# Side-chain choices in a minibinder against a transferase

The starting design was a 91-residue minibinder modelled against a transferase, possibly a single domain of it. Every structure and binding effect described here is a computed prediction, not a measurement.

Target sequence: MARLARRVQVENDFGEIMHYDRHTGGGFVSPHARVPESVPVGWGTYVEKGAVVGHGCRLGDGTWIDRDVVLGRDVRVGDNVRIAPEARVGDRARVGSGARVGRRVLVEAGAVVPPDEIVPDDATVRRRGGLRSGYDVAA

Starting binder: MKHTYVFKPVDEKKVDEAIKLVKSGKEKDKKEAIEILEEIRAEATEKNEGVDKALELLKSGKDDEALDVIIGLLFSSMSGEKLKYTFEYDD

Co-folded model of the target and the binder:
């Protein structure tokens, strides 16, 4: 990957400036996020400020981990996933490629968000027996 | 060394498809991605620096660098905002 940018600065129309450093795996991570160097962050993936990612995770390509998202240990996030602000994904959970996880969603430890699933804001995705995970809106 | 681009929103679905095509690594798909970006450029009412640069990079075989640019276009298109990207290189 010679001649690829090591850092990028992004300025929006409001004059807000975001900084990102190239991370293991080719993606970009905010210096204000906590992502272990050993966690691969795929090409085209951005991890926003305030996000916290546990050890043993893998983040696919073209994924967007928004501000203040918390991923526990050993989480697998596929490609083209969008995880909205303040969502929490428990240890060993799997988020399938193409999924859209809403704001403040809780994905329980070991739960599975199927590929292309749209999880509404504030929902809880619970671990259920078998290969399917269910969810509901937590109170 | 730094390269600065101003990205303006374009058709998000077209940009997303172009990214998938370039990531496939297949020459046929890369040609299709170029066609999509040329459609975006042809339909634009004003010049889009990001689209022009992406086409230049793809046509010169710099596919990984092109992906960085096209992803910036996607980001701008998803947000609906004009975004100023400054890429910083170690050289």
């Amino acid at each position: 990957m010679a001649r690829l940018a090591r850092r990028v600065q992004v300025e929006n129309d409001f004059g807000e400036i975001m900084h990102y450093d190239r991370h293991t795996g080719g993606g970009f991570v905010s210096p204000h996020a906590r992502v272990p160097e050993s966690v691969p962050v795929g090409w085209g993936t951005y991890v926003e400020k305030g996000a916290v990612v546990g050890h043993g995770c893998r983040l696919g390509d073209g994924t967007w981990i928004d501000r203040d998202v918390v991923l526990g240990r050993d989480v697998r996030v596929g490609d083209n996933v969008r995880i909205a602000p303040e969502a929490r994904v428990g240890d060993r959970a799997r988020v399938g490629s193409g999924a859209r996880v809403g704001r403040r969603v809780l994905v329980e430890a070991g739960a599975v968000v199927p590929p292309d699933e749209i999880v509404p804001d504030d929902a809880t995705v619970r671990r259920r027996g078998g290969l399917r995970s269910g969810y509901d809106v937590a109170a | 060394m730094k390269h600065t681009y101003v990205f303006k929103p374009v058709d998000e679905k077209k940009v997303d498809e172009a990214i998938k095509l370039v990531k496939s690594g297949k020459e046929k798909d890369k040609k299709e991605a170029i066609e999509i970006l040329e459609e975006i450029r042809a339909e634009a009412t004003e010049k889009n620096e990001g689209v022009d640069k992406a086409l230049e990079l793809l046509k010169s075989g710099k596919d990984d660098e092109a992906l960085d640019v096209i992803i910036g276009l996607l980001f701008s298109s998803m947000s609906g905002e004009k975004l100023k990207y400054t890429f910083e290189y170690d050289d």

The binder's second strand paired with a target strand, making backbone hydrogen bonds from binder K84, T86 and E88 to target E11, Q9, R7 and R6. Binder helix 4 laid L67, I71, F75 and M78 across the target's W43, G44, Y46 and W64. From binder helix 1, E12 and K23 formed salt bridges with target R82 and D61, respectively.

Each round made one mutation in the parent, the best binder up to that point.

## Round 1: K23N

Under K23N, predicted affinity went down. The lysine in helix 1 had rested against target D61 and paired with its charge, whereas the shorter, neutral asparagine only grazed target D61 and W43. Losing the salt bridge was the likely cost, though binder L67 also lost contact with target W43.

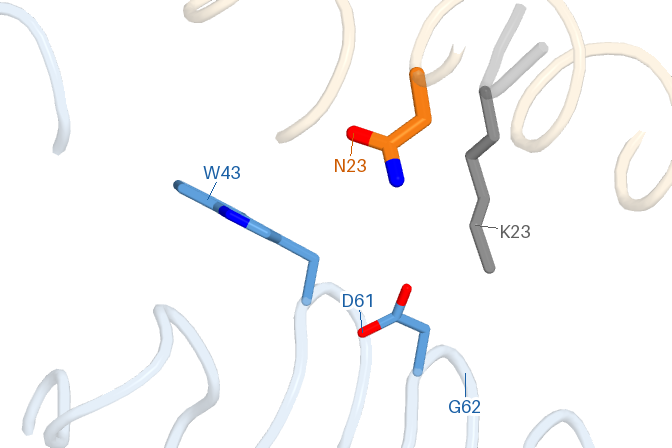
K23N beside target W43, D61 and G62, with the old side chain gray, the new one orange and target residues blue. Throughout, dashed lines are the polar contacts of just the one model drawn; the description keeps to bonds found in a majority of the models.

## Round 2: E88N

For binding, E88N was predicted to be detrimental. Asparagine preserved the strand pairing and still lay against target R7, but had no charge for the salt bridge. This suggested that the ion pair added something beyond the backbone bonds. Binder L67 again parted from target W43.

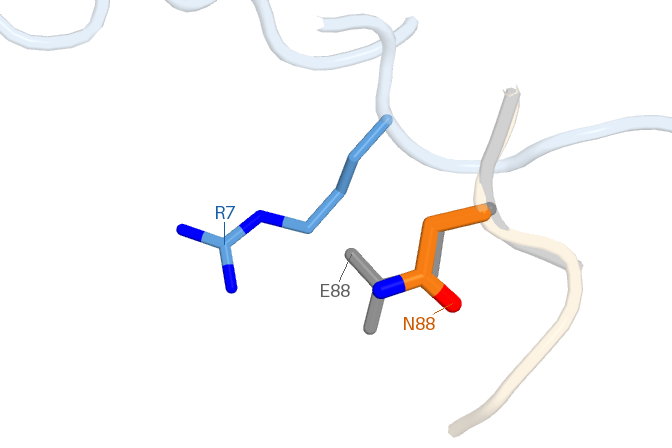
E88N next to target R7.

## Round 3: F75L

F75L yielded a binder expected to grip about as firmly as the parent, which was retained. On helix 4, phenylalanine had leaned on target Y46 and W64, while leucine met target Y46 and V10. An aromatic ring seemed dispensable here.

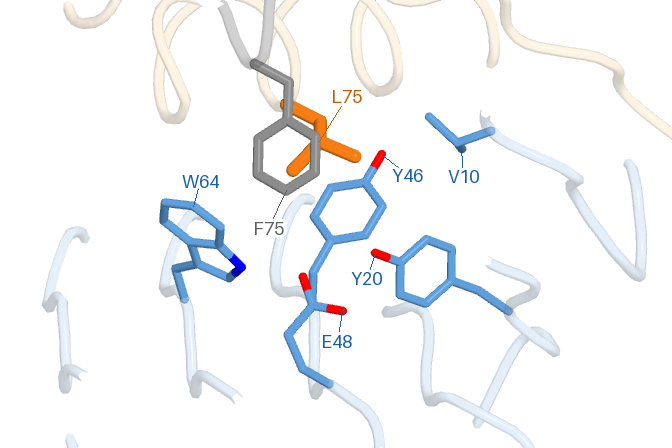
F75L among target V10, Y20, Y46, E48 and W64.

## Round 4: L83A

With L83A, the computed binding outlook was strongly negative. Leucine in strand 2 had nestled against target V10 and N12. The variant could not be placed reliably on the target, so its contacts were unknown, but a methyl group was probably too small to cover that surface.

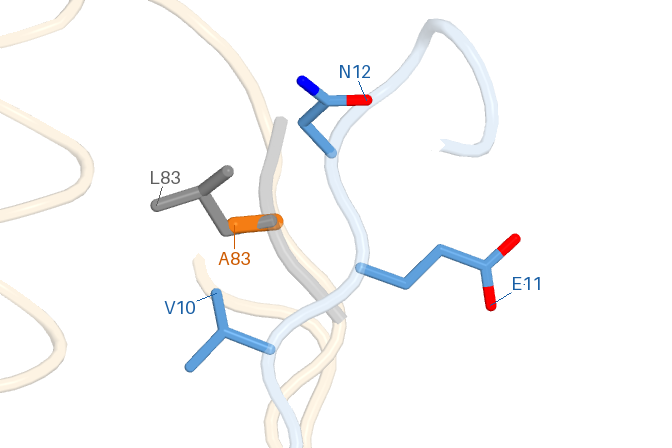
L83A with target V10, E11 and N12.

## Round 5: R41I

Taken on its own, R41I appeared binding-neutral in the model and was not kept. Neither side chain at this helix 2 position made lasting contact with the target, which probably explained the indifference.

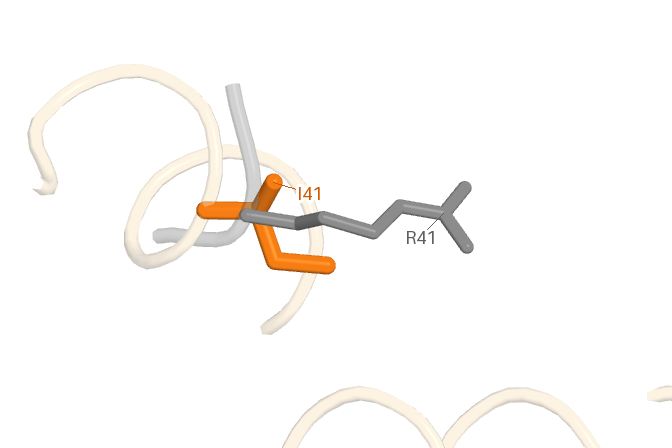
R41I, with no target residue near enough to draw.

## Round 6: F75I

In the F75I variant, the predicted interaction was essentially unaffected, and the parent stayed. Isoleucine touched target Y46 and W64 as phenylalanine had, so a branched aliphatic group apparently served about as well as the ring.

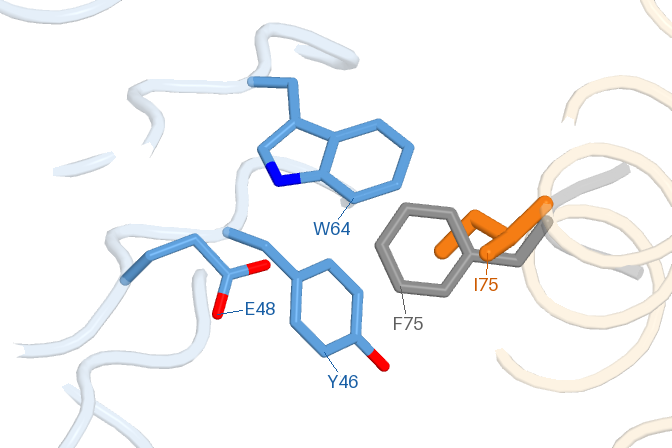
F75I facing target Y46, E48 and W64.

## Round 7: E65Q

Under E65Q, computed affinity held steady, and the mutation was set aside. The helix 4 glutamate had only brushed target R3, and glutamine skimmed target A2, R3 and L4. Charge seemed to matter little at so light a contact.

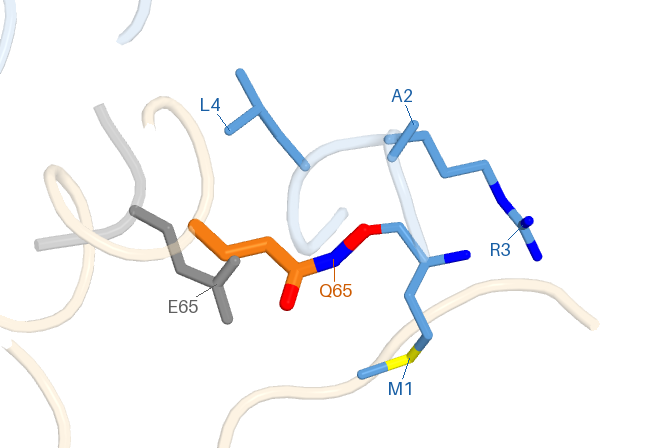
E65Q near target M1, A2, R3 and L4.

## Round 8: L83F

L83F was detrimental to modelled binding. Phenylalanine met target V10 and N12 just as leucine had, and binder D91 even gained a backbone hydrogen bond to target R3. The contacts did not explain the decline, though the larger, flat ring may have fitted less well.

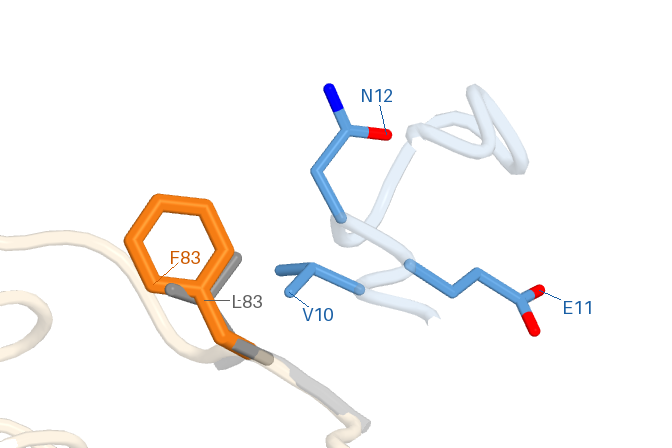
L83F against target V10, E11 and N12.

## Round 9: F75K

F75K yielded a binder predicted to grip far more firmly, and it became the parent. Lysine gave up phenylalanine's contact with target W64, stayed against target Y46 and formed a salt bridge with target E48. Its methylene chain can cover a ring while its amine reaches a carboxylate, a pairing unavailable to phenylalanine, leucine or isoleucine.

Changes elsewhere may have contributed: binder E12 gained a salt bridge with target R100, and binder D68 a hydrogen bond to the backbone of target A5.

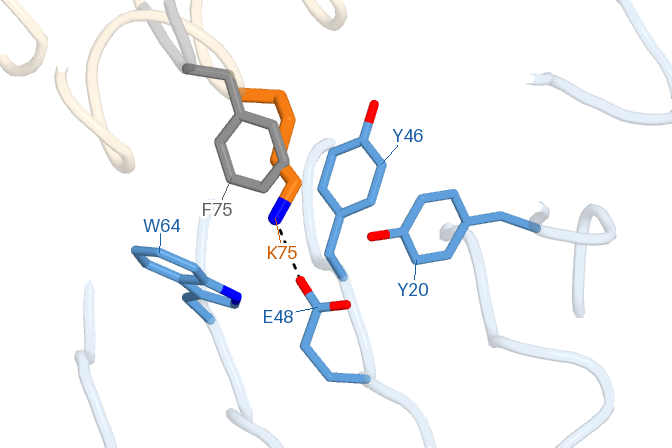
F75K among target Y20, Y46, E48 and W64.

## Round 10: H3W

For H3W, the predicted binding outlook was negative. Neither histidine nor tryptophan at this strand 1 position engaged the target consistently, and binder I71 gained contact with target W43. The contacts left the loss unexplained.

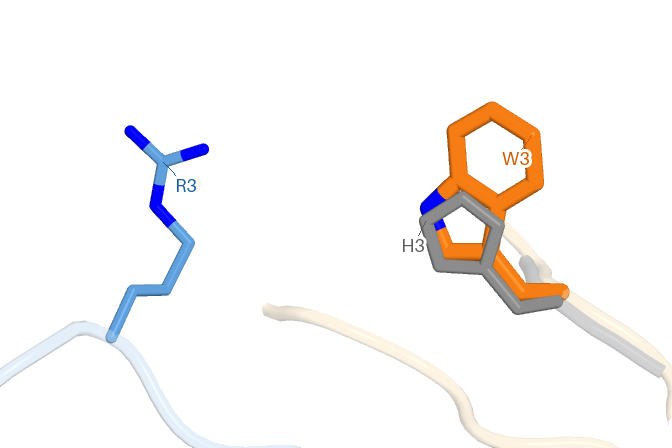
H3W with target R3.

## Round 11: K75W

By itself, K75W appeared to disfavor modelled binding heavily. Tryptophan lay against target Y46 and W64 but forfeited the salt bridge to target E48. Other polar links disappeared too, including that between binder E12 and target R82. More aromatic surface seemed a poor substitute for the charge.

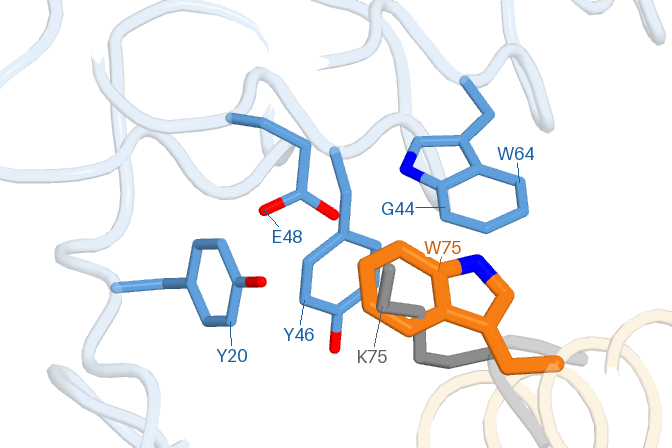
K75W beside target Y20, G44, Y46, E48 and W64.

## Round 12: Y85R

In the Y85R variant, interaction was predicted to be disfavored. The parent's strand 2 tyrosine had covered target V8 and V10 and hydrogen-bonded to target Y46. Arginine kept all but the V8 contact, while binder E12 and D68 lost their bonds to target R100 and A5. A charged group may have been unwelcome beside the nonpolar valines.

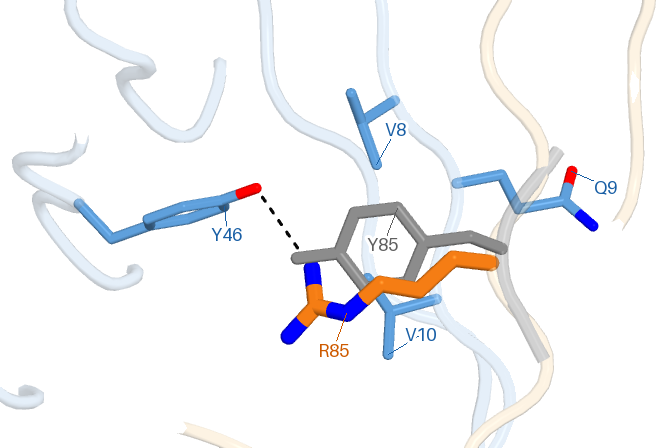
Y85R over target V8, Q9, V10 and Y46.

## Round 13: D68Y

Under D68Y, expected affinity fell sharply. The helix 4 aspartate had touched target L4, accepted a hydrogen bond from the backbone of target A5 and paired with target R22. Tyrosine lay against target F28 and W43 instead, and contacts shifted elsewhere, with binder K75 leaving target Y46. The small carboxylate had probably helped to position the helix.

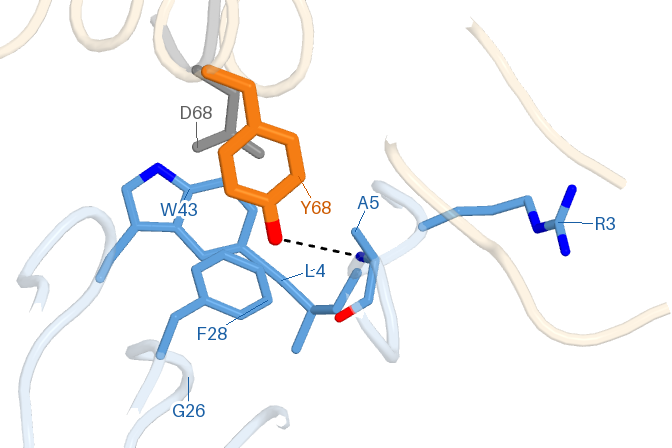
D68Y, with the old binder laid onto the new pose, near target L4, A5, F28 and W43.

## Round 14: T86I

For predicted binding, T86I was neutral, and threonine stayed. Both residues in strand 2 made the backbone hydrogen bond with target Q9, and isoleucine added side-chain packing there to no evident benefit. This position seemed to work mainly through its backbone.

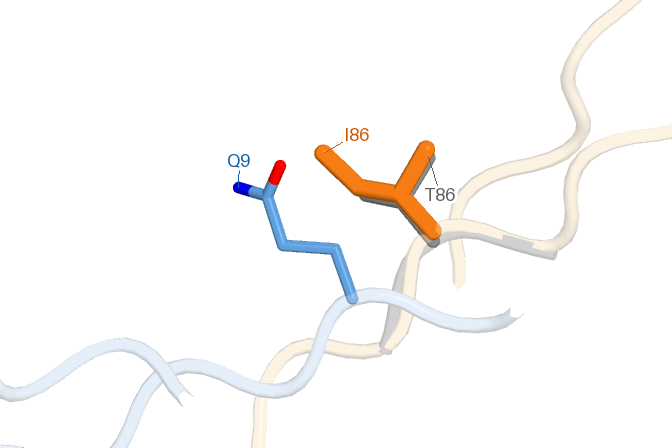
T86I across from target Q9.

## Round 15: D16Q

D16Q gave a binder computed to hold the target more firmly, and it was carried forward. Aspartate on helix 1 had scarcely reached target D61, G62 and N80. Glutamine, one methylene longer, settled against the latter two, hydrogen-bonding to N80 and the G62 backbone. The added reach probably helped, as might removing a negative charge near target D61. Binder K75 also gained a hydrogen bond to target Y20.

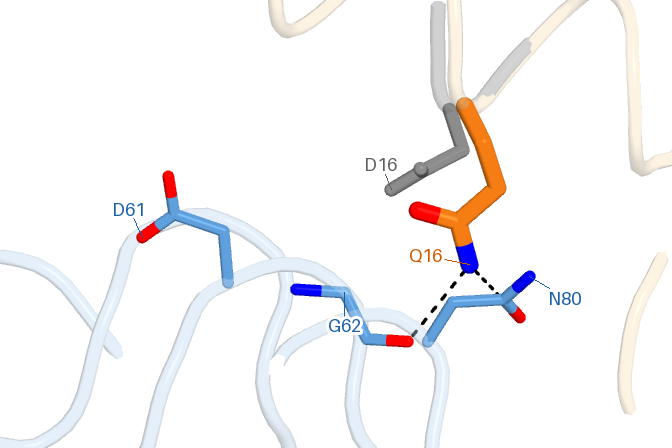
D16Q beside target D61, G62 and N80.

## Round 16: L83H

With L83H, the modelled binding outlook was strongly negative. Histidine retained leucine's contacts with target V10 and N12, yet binder Q16 lost its hydrogen bonds to target G62 and N80. Together with alanine and phenylalanine, this polar ring suggested that the site favored both leucine's shape and its nonpolar character.

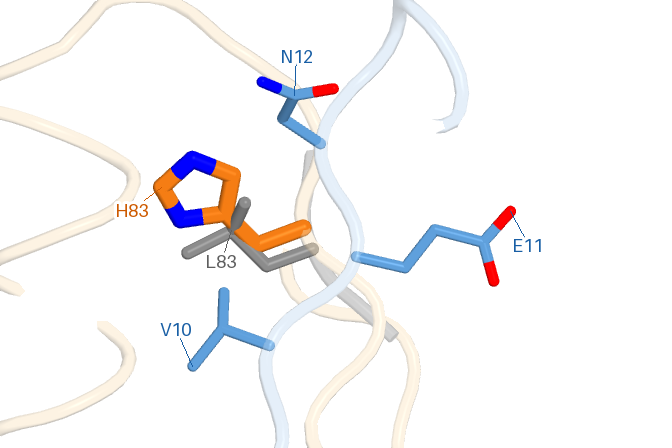
L83H next to target V10, E11 and N12.

## Round 17: Y85I

Taken alone, Y85I appeared to favor predicted binding, and it was kept. Isoleucine retained contact with target V10 but gave up tyrosine's contacts with target V8 and Y46. Salt bridges from binder K82 and D91 to target D13 and R3 also vanished, so the contacts did not account for the gain. One possibility was that a compact, nonpolar, β-branched residue suited this strand better than tyrosine or arginine.

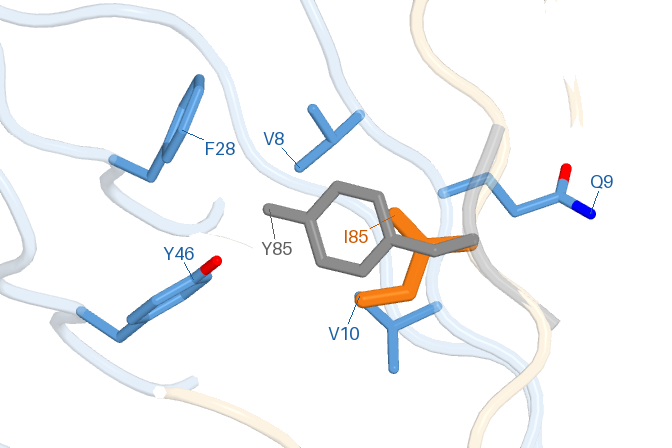
Y85I with target V8, Q9, V10, F28 and Y46.

## The final design and what the target wants

The best design combined F75K, D16Q and Y85I, and its predicted binding was far better than that of the start.

Final binder: MKHTYVFKPVDEKKVQEAIKLVKSGKEKDKKEAIEILEEIRAEATEKNEGVDKALELLKSGKDDEALDVIIGLLKSSMSGEKLKITFEYDD

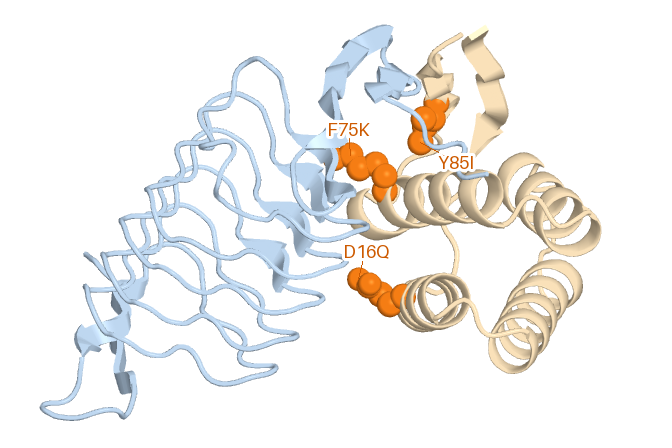
The whole final complex, with the target pale blue, the binder pale orange and the side chains from D16Q, F75K and Y85I as orange spheres.

The predictions favored a binder strand paired along target R6 to E11, with leucine at 83 and isoleucine at 85 over target V10, and glutamate at 88 opposite target R7. On helix 4, they favored nonpolar packing across the target's aromatic surface together with two charges: aspartate at 68 for target R22 and lysine at 75 for target E48. On helix 1, they favored glutamine at 16 reaching target G62 and N80, and lysine at 23 paired with target D61.

The largest predicted penalties came from alanine or histidine at binder position 83 and from replacing binder D68 or K75 with a bulky aromatic. The predictions also argued against asparagine at binder positions 23 or 88, phenylalanine at 83, arginine at 85 and tryptophan at 3, while the substitutions tried at 41, 65 and 86 made little difference.